# Substitutions in a minibinder against a Lactobacillaceae ABC transporter protein

The binder covers a surface of helices and loops on an ABC transporter domain-containing protein from Lactobacillaceae, where aromatic and aliphatic side chains lie among charged ones. The binder is an 87-residue miniprotein with three helices.

Target sequence: MTQQLVIDHVSKVFGGLKAVADVTMTIEQGTLIALIGPNGAGKTTLFNMLTGESGPSSGTITLYTADGPVDITKKKAYQVAKLGVARTFQNIRLFDAMTVKENVLVARTHLYRESFIGTMLRLPQFYQQEAAVATAADELLDFFELADVADEPTASLPYGTQRRVEIVRAVATKPQLLFLDEPAAGMNPEETADLGRLITRIREHFGITVVLIEHDMSLVMKLAESIYVLDHGAMIASGTPNEIQTNAQVISAYLGGENHA

Starting design: DRPPKETVDEATYDALRAGLEAAEKAQVDYAESGGSENGSVVFKLAARDLRKAVEKVLRIARREGMSDFPTIKALRRLAEYVKEVEQ

In silico complex, binder last:
């Protein structure tokens, strides 16, 4: 089993409150992992640290790239993205007035760093590279069943379709690791099932490691290979869906709020 | 043959990626605040920073004869969008 991300004793403190308390976990390449727990358990805080949106108060985070391990503990989000990490957010972050295809093409600019030394001659293969980028965007949109809305402004699309576009945009950066922050929020059961099928296709076709935040077990139990459970900032359990489903400590954590009067 | 020309350096690329993320976030925050004055200021500043990074890439692309490439056209559309936000 090859590691993708190693989180070692990571904590995050806000004004004396440990929002994430001494979390250690390992994410393996090519797997789909779920991070679950009650509301306020620290899931989004953890995601923000793993993607560089914020830094941990203590501990280390190591990303395993094709070129070996990289300590990303203090790196900013765009630096983490350069290393092959992509994420979506609970609130959709698309440029509303730009088309679906334009949003995807802008995302692919992260692949645009080229040294012109030795290639500054306007060779046919250089122009073919740009045509290939446009073709790849079209093929990606076809794969996600978005070809027919490629020229539509993203603001004109239904919510579920905008979510698919955001995921396509994230995949367009050719990540090795994709974080999905409550992607089914606000969706009906049919939309959630469609999203689950999409996530499965992405992981299988592109070989991407996927980490998913959800509070609801229904999608998680169908998709996840391993589940990590947070409660009050602490990792209280990990295991397969079947193991977590019957874990007394996990059940107690979800019922704990009901026991407090 | 022409001599080697200016390329997009790491600092410009970093500014572009950071600007994209900041502008996307500021847009959402502004909308969620109901159009607050602080949200508007933050969004306009993020838009300005993104525009500067995009325009540097566009200038390089123009000098290299790459203005008609699909990704460059998308960046030009982005620059137009964020310029409207700044106003």
């Amino acid at each position: 089993m090859t590691q993708q991300l190693v989180i070692d004793h990571v904590s995050k403190v806000f004004g004396g409150l440990k929002a994430v308390a001494d979390v250690t976990m390992t994410i393996e390449q090519g797997t789909l992992i779920a991070l679950i727990g009650p509301n306020g358990a620290g899931k989004t805080t953890l995601f923000n640290m793993l993607t560089g949106e914020s830094g941990p108060s203590s501990g280390t985070i190591t990303l395993y790239t094709a070129d070996g391990p990289v300590d990303i503990t203090k790196k900013k989000a765009y630096q983490v993205a350069k290393l092959g990490v992509a994420r979506t957010f609970q609130n959709i972050r698309l440029f509303d007035a730009m088309t679906v295809k334009e949003n995807v093409l802008v995302a692919r600019t992260h692949l645009y760093r080229e040294s012109f030394i030795g290639t500054m001659l306007r060779l046919p293969q250089f122009y073919q590279q740009e045509a290939a980028v446009a073709t790849a965007a079209d093929e990606l949109l076809d794969f996600f069943e978005l070809a027919d809305v490629a020229d539509e402004p993203t603001a004109s699309l239904p919510y579920g379709t905008q979510r698919r576009v955001e995921i396509v945009r994230a995949v367009a950066t050719k990540p090795q690791l994709l974080f999905l922050d409550e992607p089914a929020a606000g969706m009906n059961p049919e939309e959630t099932a469609d999203l689950g099928r999409l996530i499965t296709r992405i992981r299988e076709h592109f070989g991407i490691t996927v980490v998913l935040i959800e509070h609801d077990m229904s999608l998680v139990m169908k998709l996840a290979e391993s589940i990590y459970v947070l409660d009050h900032g602490a990792m209280i359990a990990s295991g397969t869906p079947n193991e977590i489903q019957t874990n007394a400590q996990v059940i107690s954590a979800y019922l704990g709020g009901e026991n407090h009067a | 043959d022409r001599p080697p020309k200016e390329t997009v350096d790491e600092a410009t690329y970093d500014a572009l990626r950071a600007g994209l993320e900041a502008a996307e976030k500021a847009q959402v925050d502004y909308a969620e605040s109901g159009g607050s004055e602080n949200g508007s200021v933050v969004f306009k500043l993020a838009a300005r920073d993104l525009r500067k990074a995009v325009e540097k890439v566009l200038r390089i692309a123009r000098r290299e004869g790459m203005s008609d490439f699909p990704t460059i056209k998308a960046l030009r559309r982005l620059a137009e969008y964020v310029k409207e936000v700044e106003q």

All structures and binding effects described here are inferred by computation, not observed in experiments. Each design is built from and compared with the working design, the best so far, which at first is the starting sequence.

## 1. L16M and L50P

Together, L16M in helix 1 and L50P in helix 2 are predicted to be severely damaging. Binder Leu16 only grazes target Thr109, while Leu50 rests against target Phe95. With both replaced, the model cannot place the binder reliably. Proline disrupts helices and is the likelier culprit, but neither substitution is tested alone. Both are dropped.

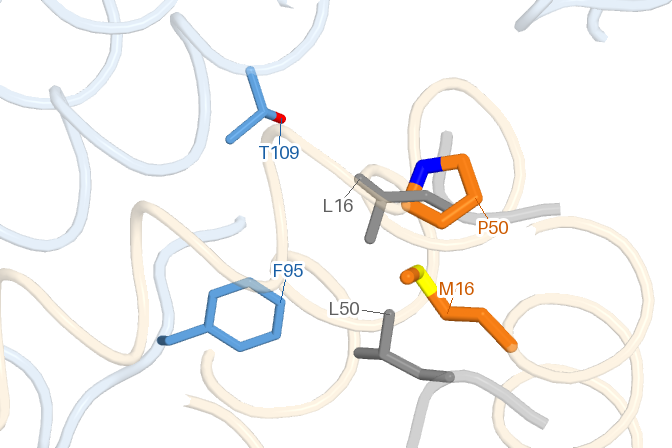
L16M and L50P, laid onto the earlier design's pose, with old side chains in gray, new ones in orange and target Phe95 and Thr109 in blue. These views use one predicted model apiece and draw its polar contacts as dashes; the discussion ignores those that don't recur across predictions.

## 2. E64D and L75Q

The pair E64D in helix 2 and L75Q in helix 3 is predicted to be tolerated, with no clear gain. Either acid at binder position 64 only skims target Met120. Leu75 lies against target Thr109, and Gln75 hydrogen-bonds to it instead, so one interaction may compensate for the other. The working design is unchanged.

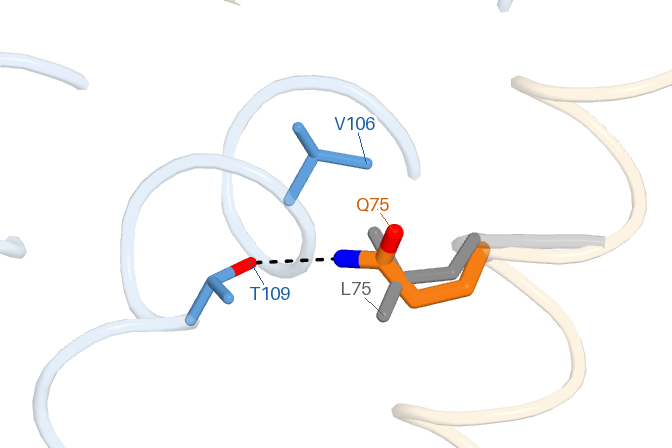
L75Q beside target Val106 and Thr109.

## 3. A18L

With A18L in helix 1, the design is less likely to bind, by the model. Alanine and leucine both touch target Tyr78, but the binder shifts, and its Glu24 and Lys25 lose their packing against target Arg93. The larger side chain probably fits only by displacing the helix. Ala18 stays.

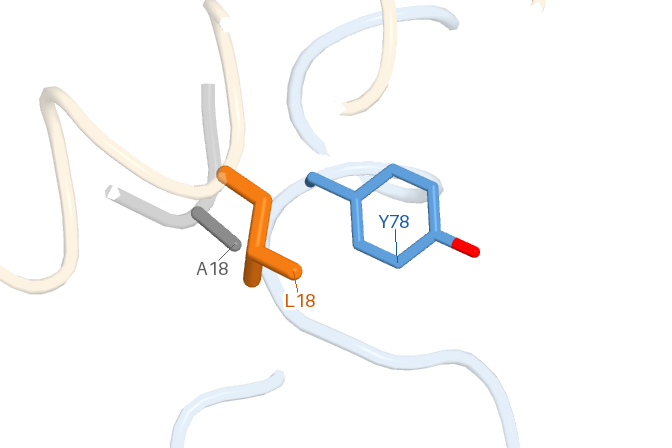
A18L next to target Tyr78.

## 4. P4V

P4V, in the binder's N-terminal loop, leaves the design about as likely to bind, by the model. Neither residue keeps a lasting contact with the target, which fits the neutral result. The substitution is not kept.

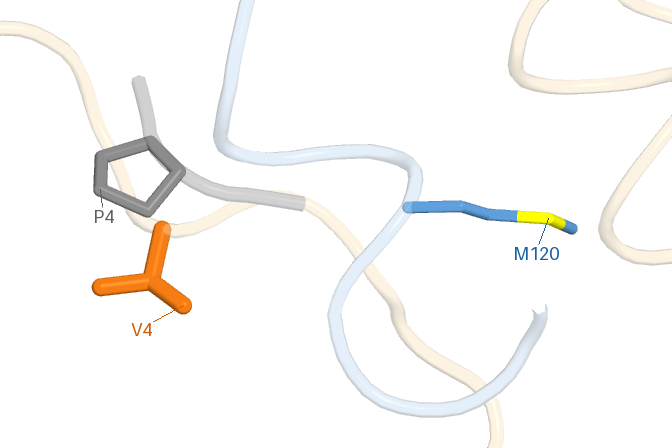
P4V, shown with target Met120.

## 5. Y13L and Q27R

Combining Y13L and Q27R, both in helix 1, is predicted to be strongly advantageous. Binder Tyr13 lies against target Lys82, His110 and Arg113 and hydrogen-bonds to the His110 backbone. The smaller Leu13 settles against target Tyr112 and Arg113.

Further along, Arg27 preserves the hydrogen bond that Gln27 makes to the backbone of target Leu94, adds another to the Ile92 backbone, and forms a salt bridge with Asp96. Arginine plausibly suits this loop because it can donate to carbonyls while pairing with an acid. The credit cannot be divided between the substitutions, and both enter the working design.

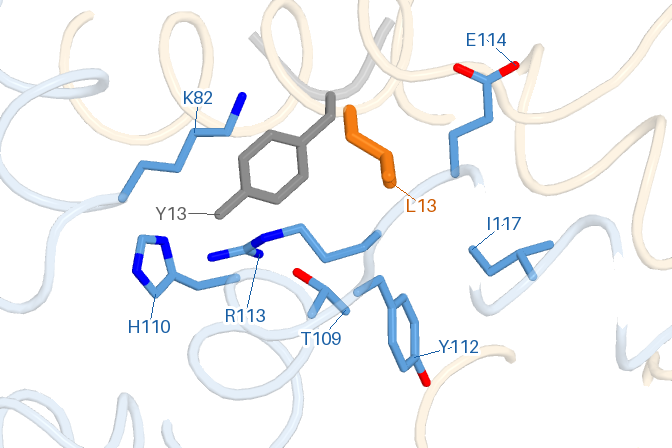
Y13L among target residues including Lys82, His110, Tyr112 and Arg113.

## 6. E10H and L20I

Adding E10H and L20I in helix 1 makes the design less likely to bind, by the model. Binder Glu10 forms a salt bridge with target Lys82 and hydrogen bonds with Glu114, despite their like charges. His10 offers a hydrogen bond to Lys82 and simple contact with Glu114. Ile20 meets target Phe95 and Val106, as Leu20 does. The lost charge pair may be responsible, though isoleucine's different shape could also matter. Neither is retained.

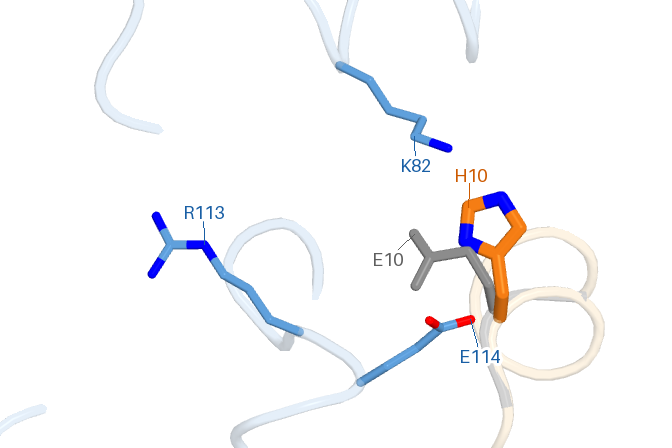
E10H with target Lys82, Arg113 and Glu114.

## 7. M66L

M66L, in the loop before helix 3, is predicted to be tolerated. Binder Met66 contacts target Phe126, and leucine reaches Tyr127 as well, without evident benefit. Either hydrophobic side chain seems adequate for this aromatic patch, and the working design keeps methionine.

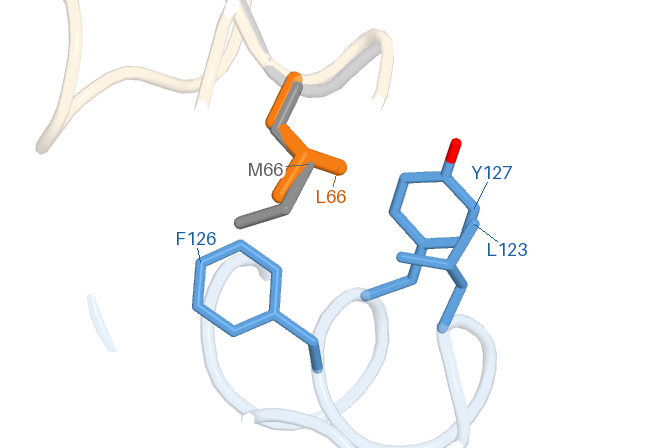
M66L near target Leu123, Phe126 and Tyr127.

## 8. R27K

After R27K in helix 1, the design is about as likely to bind as before, by the model. Lysine keeps the salt bridge to target Asp96 but gives up the hydrogen bonds to the Ile92 and Leu94 backbone. This suggests that those bonds are dispensable as long as the charge pair remains. Arg27 stays.

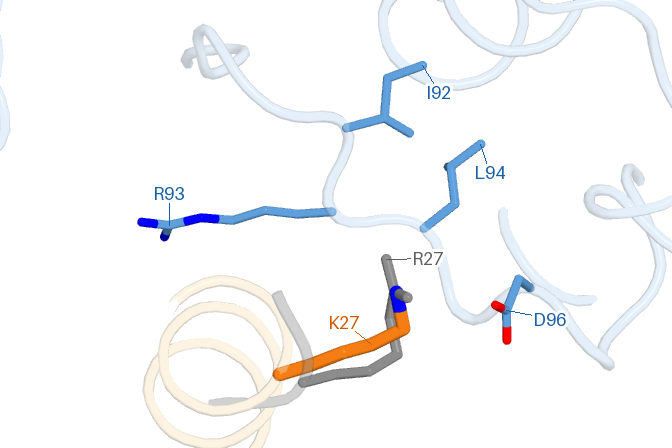
R27K alongside target Ile92, Arg93, Leu94 and Asp96.

## 9. K25W

K25W in helix 1 makes the design far less likely to bind, by the model. Binder Lys25 lies along target Arg93, whereas tryptophan reaches toward target Asn48, Glu53 and Phe89. Meanwhile, binder Arg27 loses its hydrogen bond to target Ile92, and binder Val28 loses contact with target Asn91. The bulky ring appears to make its contacts at its neighbours' expense, and it is discarded.

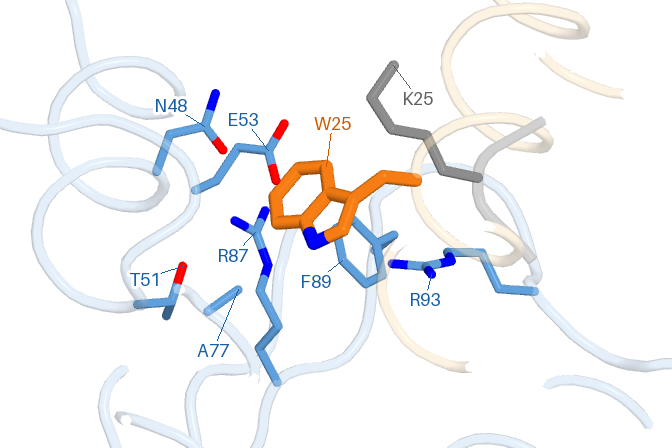
K25W amid target residues including Asn48, Glu53, Phe89 and Arg93.

## 10. F69L

The substitution F69L, just before helix 3, is predicted to be tolerated. Leucine touches target Phe126, Tyr127 and Glu130 just as phenylalanine does, so an aromatic ring seems unnecessary here. With nothing gained, Phe69 remains.

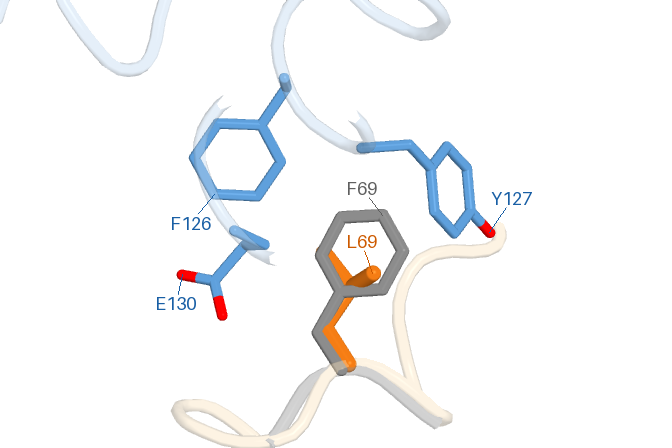
F69L facing target Phe126, Tyr127 and Glu130.

## 11. D9A

D9A, in the loop leading into helix 1, is predicted to be highly damaging. Binder Asp9 contacts target Glu114, while alanine contacts Ile117. Binder Val8 loses its own contact with Ile117, and the salt bridge from binder Glu10 to target Lys82 disappears. Aspartate often caps the start of a helix, so it may hold this segment in position. The working design retains it.

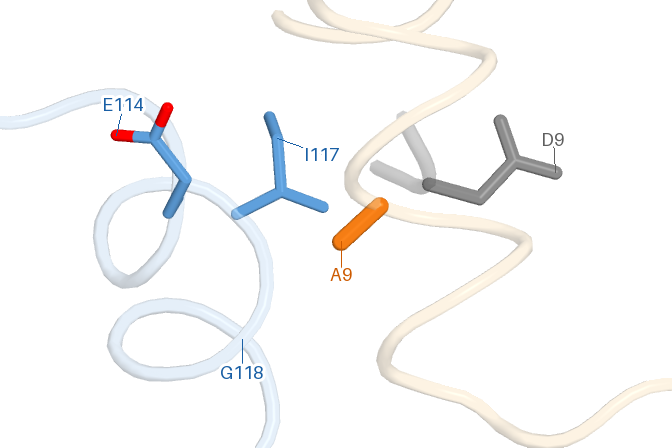
D9A with target Glu114, Ile117 and Gly118.

## 12. L13V and E24D

With L13V and E24D in helix 1, the design is much less likely to bind, by the model. In the working design, Leu13 meets target Tyr112 and Arg113, while Glu24 lies against target Arg93 and Phe95 and pairs with Arg169. The variant has no dependable docked arrangement, so its contacts cannot explain the loss. Both side chains are shorter, and either may fall short of its partners. Both substitutions are set aside.

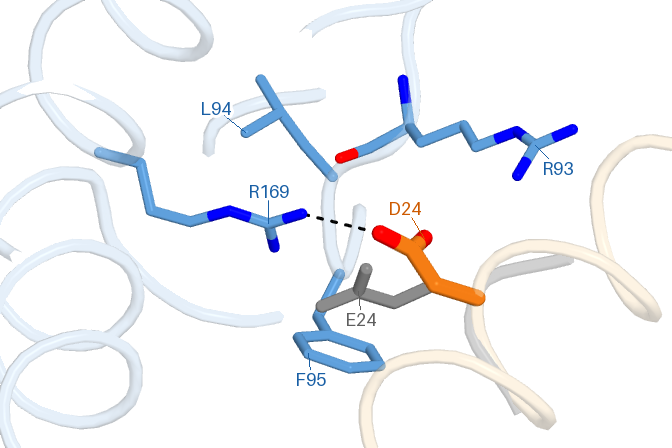
E24D, shown with target Arg93, Leu94, Phe95 and Arg169.

## 13. E24L

E24L in helix 1 is predicted to be advantageous. Leucine gives up glutamate's salt bridge with target Arg169, keeps the contacts with Arg93 and Phe95, and adds Leu94. A likely reason is that nonpolar packing beside the Phe95 ring is worth more than a charge pair whose acid must shed water to form it. Leu24 joins the working design.

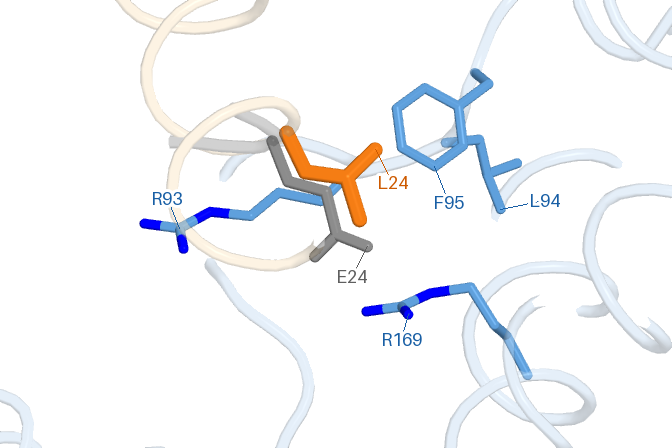
E24L beside target Arg93, Leu94, Phe95 and Arg169.

## 14. L13Q

L13Q in helix 1 leaves the design less likely to bind, by the model. Leucine's packing against target Tyr112 and Arg113 gives way to glancing contact with target His110 and Phe116. Binder Glu10 also loses interactions with target Glu114. This single substitution suggests that leucine's nonpolar fit matters, although it does not show that leucine beats the original tyrosine. Leu13 stays.

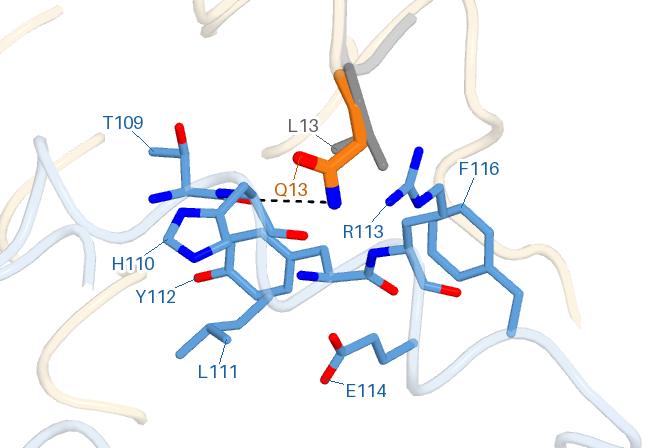
L13Q among target residues including His110, Tyr112, Arg113 and Phe116.

## 15. L24F and F69I

Pairing L24F in helix 1 with F69I before helix 3 is predicted to be very damaging. Phe24 retains leucine's partners and adds target Arg169, while Ile69 still meets target Phe126, Tyr127 and Glu130. Binder Arg27 loses some packing against target Asp96, but the contacts hardly explain so large a drop. Crowding at position 24 and isoleucine's branching at 69 are both possible causes. Neither substitution is kept.

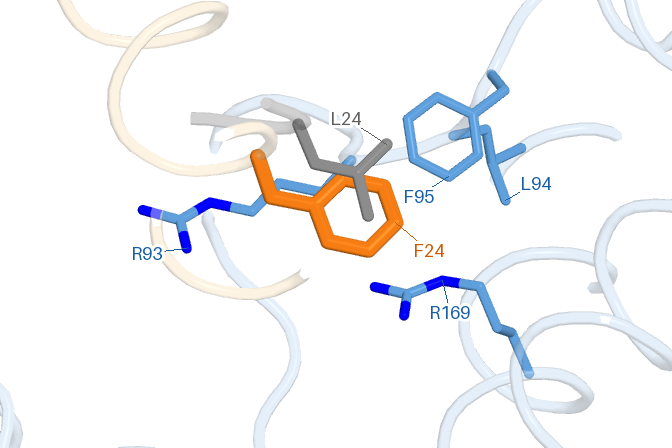
L24F next to target Arg93, Leu94, Phe95 and Arg169.

## The resulting design

The best overall is design 13, which carries Y13L, E24L and Q27R. It is far more likely to bind than the starting design, by the model, and its interface is predicted with confidence.

Final sequence: DRPPKETVDEATLDALRAGLEAALKARVDYAESGGSENGSVVFKLAARDLRKAVEKVLRIARREGMSDFPTIKALRRLAEYVKEVEQ

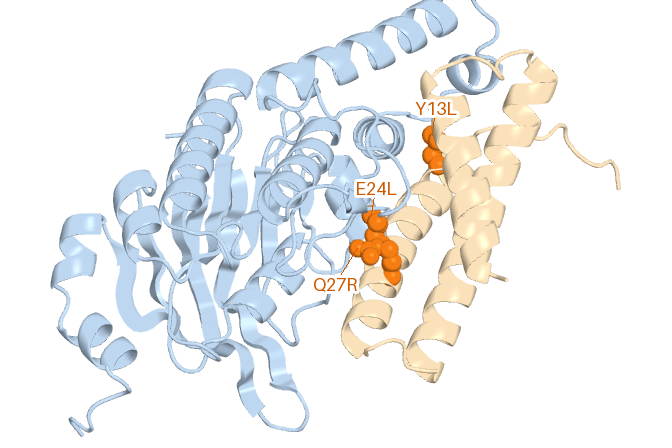
The whole final complex, with the target in pale blue, the binder in pale orange and the Y13L, E24L and Q27R side chains as orange spheres.

## What this target wants from a binder

The predictions favor a hydrophobic centre around target Phe95, formed by binder Leu20, Leu24, Leu50, Leu78 and Tyr81. At position 24, leucine is preferred to glutamate even at the cost of a salt bridge. Beside this centre, arginine or lysine at binder position 27 pairs with target Asp96.

Near the start of helix 1, the predictions favor Leu13 against target Tyr112 and Arg113, Asp9 leading into the helix, and a small Ala18 against target Tyr78. Binder Glu10 and Asp14 supply acidic partners for target Lys82. The patch at target Phe126 and Tyr127 is more permissive, accepting leucine at binder position 66 or 69.

The substitutions to avoid, by the model, are bulky ones such as A18L and K25W, a polar glutamine at 13, and alanine in place of Asp9. The pairs L16M/L50P, E10H/L20I, L13V/E24D and L24F/F69I are also predicted to be damaging, though the share of each member is unresolved.